The target is dephospho-CoA kinase from Lactobacillaceae.

Target sequence: MTKIVGLTGGIATGKTTVSNILRQAGIPVIDADQVARQVQTPDSVGLTRIVKVFGPKVLLPTGELNRPALAKIVFNDKEALKKLNEILQPLIYDAIFVQADTLKKQGIPLVVLDVPLLFEQHYDEDCDYVVVVYTDPQTQLKRLMARDHCSKKEAQARIAAQMPLSEKEARADFKINNNGDQVALQKQVASLINQLKAK

Starting minibinder sequence: MSKKETILEMLKDLAESVSYQKPGKIDASMVKFVFLYLPDEDLSTEERLQMAKDAIEALEKNGGNEDIIKLLKLYLKDAERVAQ

Backbone model:
């Protein structure tokens, strides 16, 4: 039976690296960013509905969505922002799980959802399992400082502005430790794949 | 990681922080929706940074959460530095 698995992590804990290792191992990973783009293409229901609400001024000459123009409209109009969310959120949510269901019908044993806001947007409620990518606090802090070129104080503030990693760990069914090197991470992902397939 | 990839990760982290903080007067999930779900592959780094500036301006005009606005400004300052 196909397992639908939500993948999450903390700031700078390496979720993207895990997602890439899963893909390289042949595990389908549904990327919410790509799904969001797909529901807004020129032939899509999403773009058709957006144009109906906002008019053709939100289109580029190519027929593609002018995203900066749309953003400017919705940032200055609370009702426009509400209408945009009512169009896109359900389309993106539904499209993610339609893609997962297609893979399920093909007999694929494991499908991973790489979605932002896994808990905050309740994607976890429709997953069979949740996996968190985590590090210890010192590793997270050092990696964030290096990535963002920020001070320790700034990095600590950014970590504190998000759901605590310990809370994500407590809500997850499985954890991946990314304190070590690439080889150690690949071994943990391989072990996870075997555990998930055995469920 | 490229400068573009770093800035994209920073903006995604920012969107997650805004969602967690639940800022009140502007639906934070809607603003994060624009950052996260408007396709990033077609936007230049300059366009992404401009959208972030416009979001901050909108929050200031519409009584957004002051702590969230401060966080957005700090991220934007660092993202602009990375882009140089």
């Amino acid at each position: 039976m196909t397992k639908i698995v939500g993948l999450t992590g903390g700031i700078a804990t390496g979720k993207t690296t895990v997602s890439n290792i899963l893909r390289q191992a042949g595990i389908p990973v549904i990327d919410a960013d790509q799904v969001a783009r797909q529901v807004q293409t020129p032939d899509s229901v999403g773009l058709t509905r957006i144009v109906k609400v906002f008019g053709p001024k939100v289109l580029l000459p190519t027929g593609e969505l002018n995203r900066p123009a749309l953003a400017k409209i919705v940032f200055n109009d609370k009702e426009a922002l509400k209408k945009l969310n009512e169009i896109l959120q359900p389309l993106i949510y539904d499209a993610i799980f339609v893609q997962a269901d297609t893979l399920k019908k093909q007999g694929i044993p494991l499908v991973v959802l790489d979605v932002p806001l896994l808990f905050e947007q309740h994607y976890d409620e429709d997953c069979d399992y949740v996996v968190v990518v985590y590090t210890d606090p010192q590793t997270q802090l050092k990696r964030l400082m290096a990535r963002d070129h920020c001070s320790k104080k700034e990095a600590q503030a950014r970590i504190a502005a998000q759901m605590p990693l310990s809370e994500k760990e407590a809500r997850a069914d499985f954890k991946i430790n990314n304190n070590g090197d690439q080889v150690a991470l690949q071994k943990q992902v391989a072990s996870l794949i075997n555990q998930l397939k055995a469920k | 990681m490229s400068k573009k990839e770093t800035i994209l990760e920073m903006l995604k982290d920012l969107a997650e922080s805004v969602s967690y903080q639940k800022p009140g007067k502007i639906d934070a999930s809607m603003v994060k929706f624009v950052f996260l779900y408007l396709p990033d592959e077609d936007l230049s780094t300059e366009e992404r940074l401009q959208m972030a500036k416009d979001a901050i301006e909108a929050l200031e005009k519409n009584g957004g959460n002051e702590d969230i606005i401060k966080l957005l400004k700090l991220y934007l300052k660092d993202a602009e530095r990375v882009a140089q």

All structures and binding changes here are computed from predicted interfaces rather than measured.

## Positions 10, 15 and 78

The predicted effect of M10→R/A15→L/D78→S, judged against the starting baseline, is a reduction in binding. R10 still lies against the target's D148 but brings a positive charge near its R158, while S78 gives up a salt bridge to that same arginine. L15 makes no lasting contact. Charge around R158 is a plausible cause, though no change is isolated.

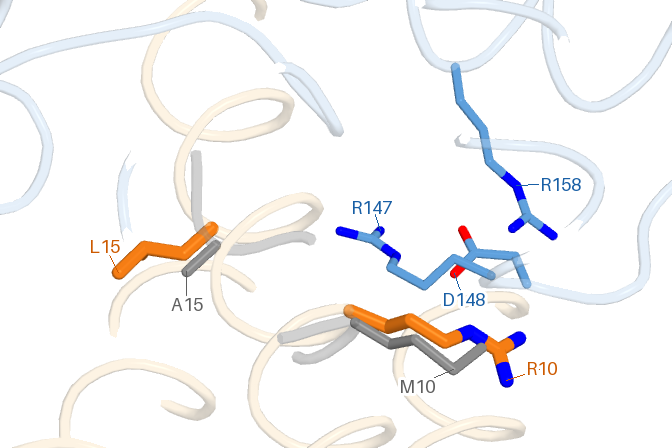
M10→R and A15→L with target R147, D148 and R158; old side chains are gray, new ones orange and target residues blue. Dashes in these pictures mark polar contacts in a single prediction; the text counts only contacts that most of the models share.

## Positions 13, 55 and 75

With D13→N/A55→D/Y75→L, the binder is expected to hold the target far more loosely. The variant cannot be placed reliably, so only the old contacts offer clues. D13 pairs with the target's R147, A55 rests on its F75, and Y75 meets its R158. Breaking the ion pair or putting a carboxylate against an aromatic ring could each be costly.

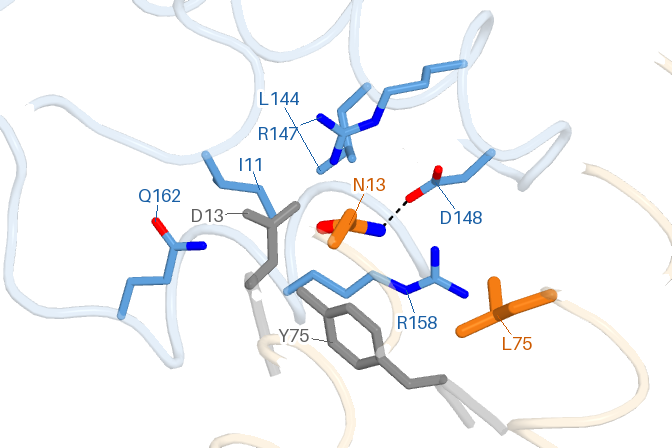
D13→N and Y75→L with target I11, R147, R158 and Q162.

## Positions 17 and 33

In modelled binding, the S17→A/F33→I variant is improved, and it becomes the baseline. F33 only grazes the target's N85, whereas I33 nestles against L81, L84 and N85, suggesting that a branched aliphatic side chain fits this helix better. A17 keeps its contact with target A161 but loses a hydrogen bond to Q162. Either change may contribute.

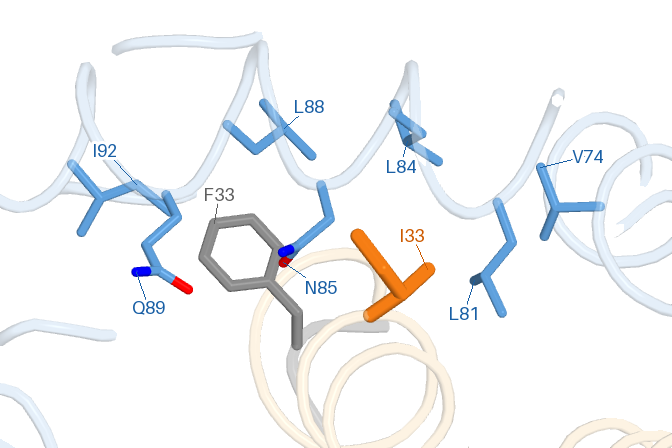
F33→I with target L81, L84 and N85.

## Position 41

E41→S is predicted to make binding much worse. In the baseline, this loop glutamate lies along the target's R37 and forms a salt bridge with it. Serine is short and neutral, and the variant has no dependable binding geometry, so the ion pair probably helps anchor the loop.

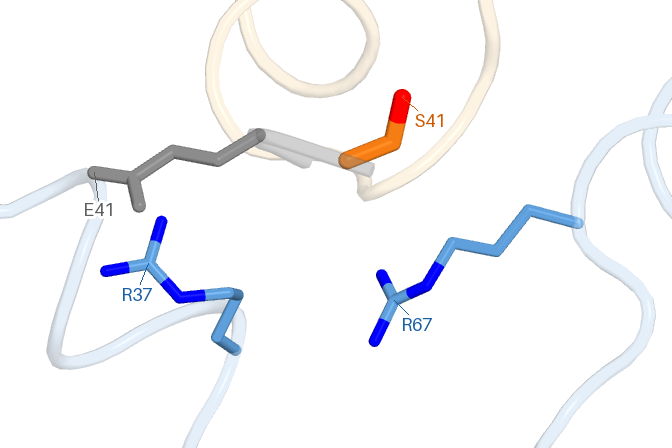
E41→S, overlaid on the baseline pose, with target R37 and R67.

## Positions 21 and 40

Q21→M/D40→Y, compared with the baseline, is predicted to reduce affinity. Methionine cannot reproduce Q21's hydrogen bond to the backbone of target A161. Y40 stays against the target's R37 and R67, but a hydrogen bond replaces the salt bridge to R67. The two effects cannot be separated here.

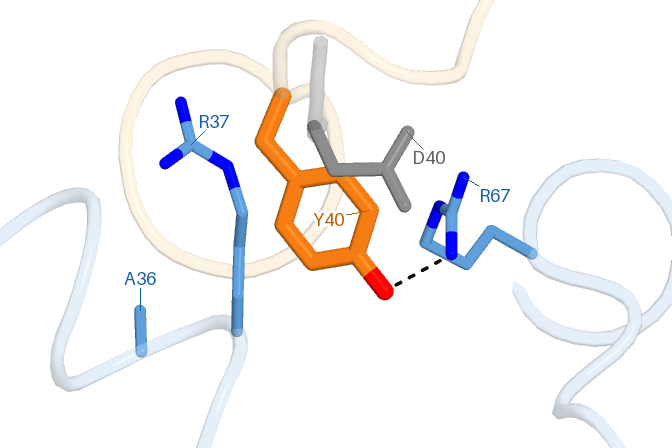
D40→Y with target A36, R37 and R67.

## Positions 34 and 37

The computed effect of V34→M/Y37→V is a large drop in binding, with no well-defined complex. In the baseline, V34 touches the target's F75, and Y37 spreads across its L88, Q89 and I92. Valine probably cannot cover the tyrosine's patch, and methionine may crowd F75.

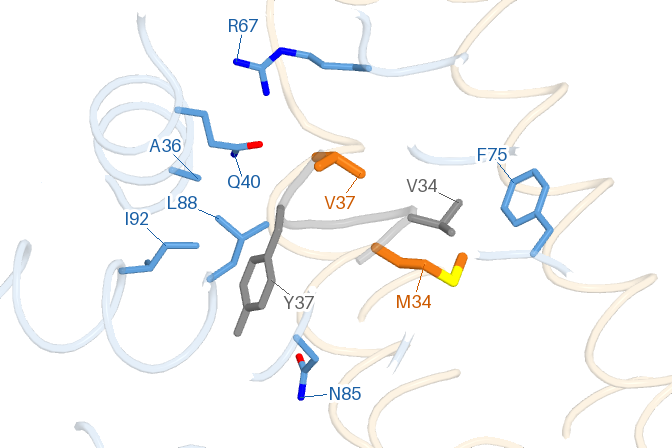
V34→M and Y37→V, overlaid on the baseline pose, with target Q40, F75, L88 and I92.

## Position 29

With S29→E, the binder is predicted to bind more tightly, and the change is kept. Glutamate retains serine's contacts with target L81 and N85, reaches K82, and adds a backbone hydrogen bond with N85. Its length and charge may suit this lysine-bearing surface, although no salt bridge appears.

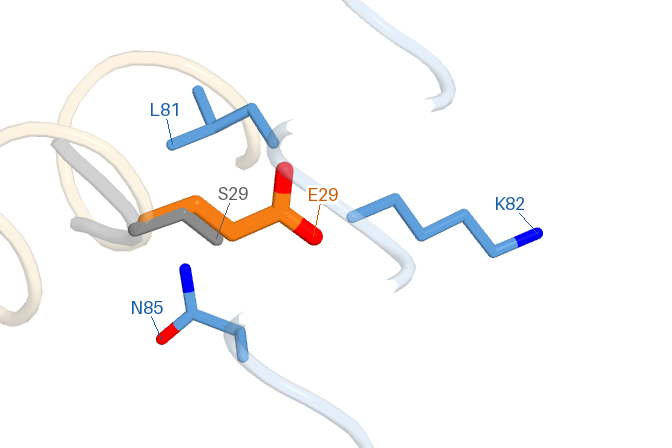
S29→E with target L81, K82 and N85.

## Position 29 again

In predicted binding, the E29→M variant is severely impaired. It has no trustworthy placement from which to read new contacts. Methionine has similar reach to glutamate, so polarity or charge seems to matter more than length beside the target's K82 and N85.

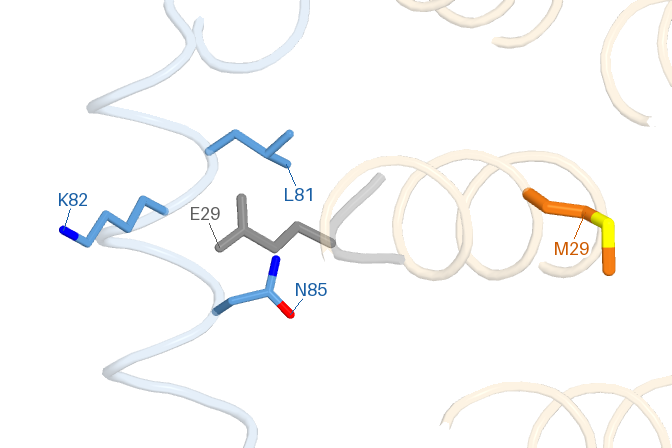
E29→M, overlaid on the baseline pose, with target L81, K82 and N85.

## Positions 36 and 78

L36→I/D78→V makes the design bind better in the model, and both changes carry forward. D78 pairs with the target's R158 but also sits near its acidic E154. Valine gives up both the attraction and the repulsion, settling against target D148, C150 and E154, contacts that serine did not supply earlier. I36 keeps target P116 and lets go of L117. The new packing may help, but its share is not isolated.

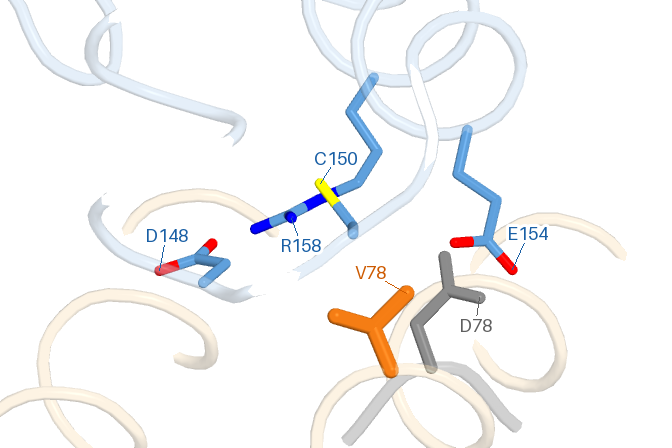
D78→V with target D148, C150, E154 and R158.

## Position 32

K32→E is predicted to lower affinity relative to the baseline. Lysine hydrogen-bonds to the target's N85 and Q89 while lying against L117 and Q121. Glutamate manages only a hydrogen bond to Q121, probably because it is shorter and cannot act as a donor.

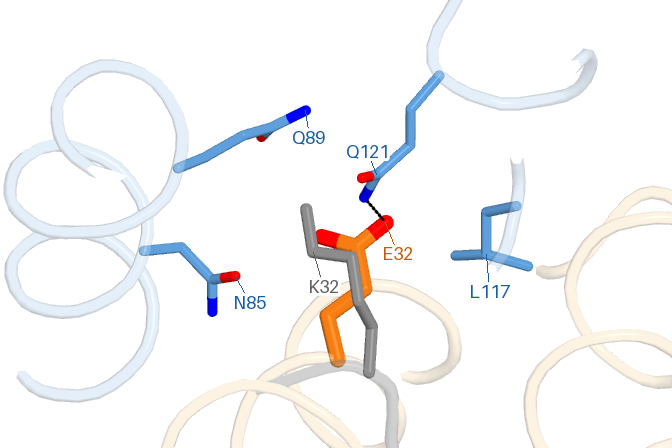
K32→E with target N85, Q89, L117 and Q121.

## Positions 10, 32 and 38

The expected effect of M10→Y/K32→S/L38→I is a steep loss of binding. S32 loses the lysine's hydrogen bonds. L38 fits against the target's L70, A71 and L84 and makes a backbone hydrogen bond with R67, whereas I38 merely brushes R67, perhaps because its branching suits the loop poorly. Position 10 also shifts from target D148 to R158. Any of these could contribute.

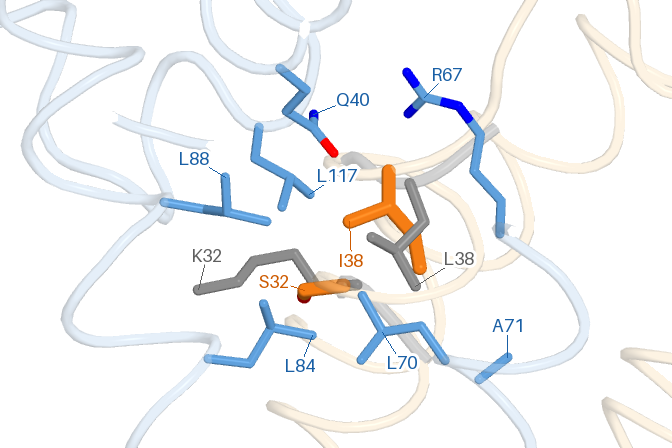
L38→I and K32→S with target R67, L70, A71, L84 and L117.

## Positions 12 and 54

With K12→R/D54→V, modelled binding is looser. R12 preserves the salt bridge to target D33, and V54 touches target K72 as well as F75, so the local contacts do not explain the result. Elsewhere, the binder's L43 and Y75 lose their packing against the target's P68 and R158, respectively.

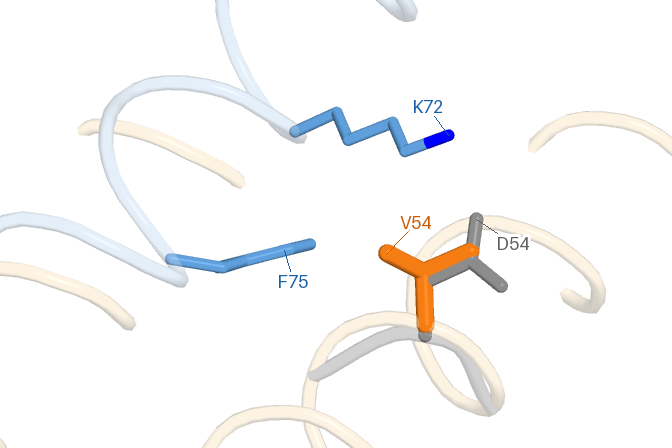
D54→V with target K72 and F75.

## Positions 26 and 27

In computed binding, the I26→V/D27→T variant is strongly impaired. I26 reaches the target's K78 and L81, while valine, one carbon smaller, only skims L81. T27 loses an already marginal contact with K78. Reduced packing is one possible cause, and another is disturbance of the binder's second helix, which holds both residues.

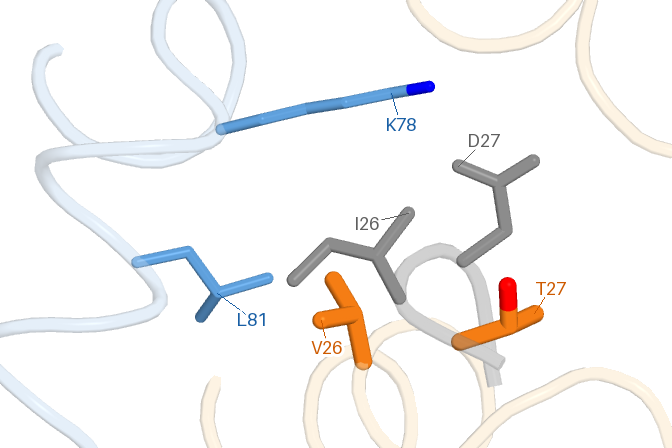
I26→V and D27→T with target K78 and L81.

## Positions 74 and 75

L74→I/Y75→L is expected to make the design bind far worse. L74 lies across the target's E154, A157 and R158, and isoleucine holds none of these contacts. L75 still meets R158 but lacks the hydroxyl for tyrosine's hydrogen bond to target Q162. Both shape and hydrogen bonding may matter here.

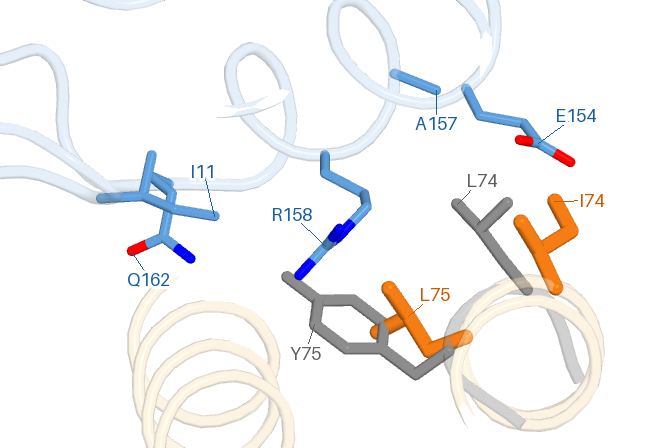
L74→I and Y75→L with target E154, A157, R158 and Q162.

## Positions 10, 43 and 54

M10→Y/L43→M/D54→Y is predicted to reduce affinity sharply against the baseline. Y10 again trades the target's D148 for R158, M43 moves from its P68 to R67, and Y54 adds K72 to the F75 contact. Both variants carrying Y10 fare badly, which makes it a suspect, though neither tests it alone.

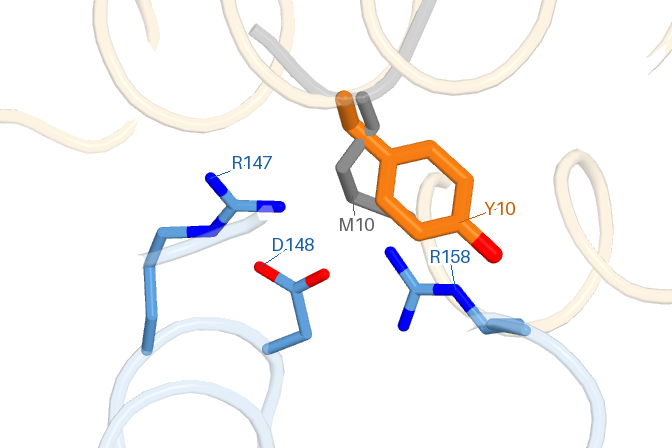
M10→Y with target R147, D148 and R158.

## Positions 12, 40 and 48

The predicted effect of K12→R/D40→L/R48→L is an improvement in binding, and all three changes are kept. R12 maintains the bridge to target D33 and adds packing against P116. L40 abandons the target's R37 and R67, so the earlier salt bridge there appears dispensable. Position 48 has no stable target contact before or after. Elsewhere, binder F35 gains target F75, and Y37 hydrogen-bonds to target Q121. Since R12 also appears in a variant predicted to be weaker, the source of the gain is uncertain.

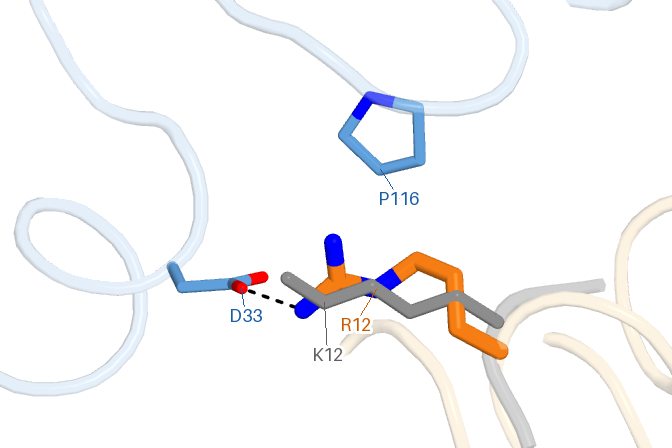
K12→R with target D33 and P116.

## What this target wants

The best design combines K12→R/S17→A/S29→E/F33→I/L36→I/D40→L/R48→L/D78→V. It is predicted to bind far better than the start, with a confidently modelled interface.

Final sequence: MSKKETILEMLRDLAEAVSYQKPGKIDAEMVKIVFIYLPLEDLSTEELLQMAKDAIEALEKNGGNEDIIKLLKLYLKVAERVAQ

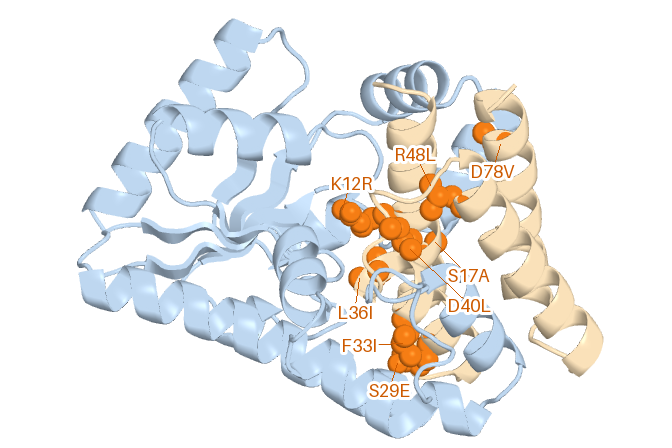
The final complex, with the target pale blue, the binder pale orange and side chains that differ from the start as orange spheres.

The predictions favor closely fitted hydrophobic side chains against the target's helical surface from A71 to I92. On the binder, that means isoleucine at 26 and 33 around target L81, compact V34 and A55 against F75, and tyrosine at 37 across L88 and I92. A second patch sets binder L74, Y75 and V78 against the target's E154 and R158 region, with Y75 also hydrogen-bonding to Q162.

Around this packing, they favor complementary charges: a base at binder position 12 for target D33, aspartate at 13 for R147 and R158, and glutamate at 41 for R37. Single changes give the clearest support to binder E41, E29 and K32, although E29 has no persistent contact in the final model.

The predictions argue against serine at 41, methionine at 29 and glutamate at 32. More tentatively, because the changes come in groups, they disfavor tyrosine or arginine at 10, an acid at 55, and smaller side chains at 26, 37 and 75. Leucine and isoleucine should not be assumed interchangeable, since at both 38 and 74 the isoleucine variant loses the leucine's packing.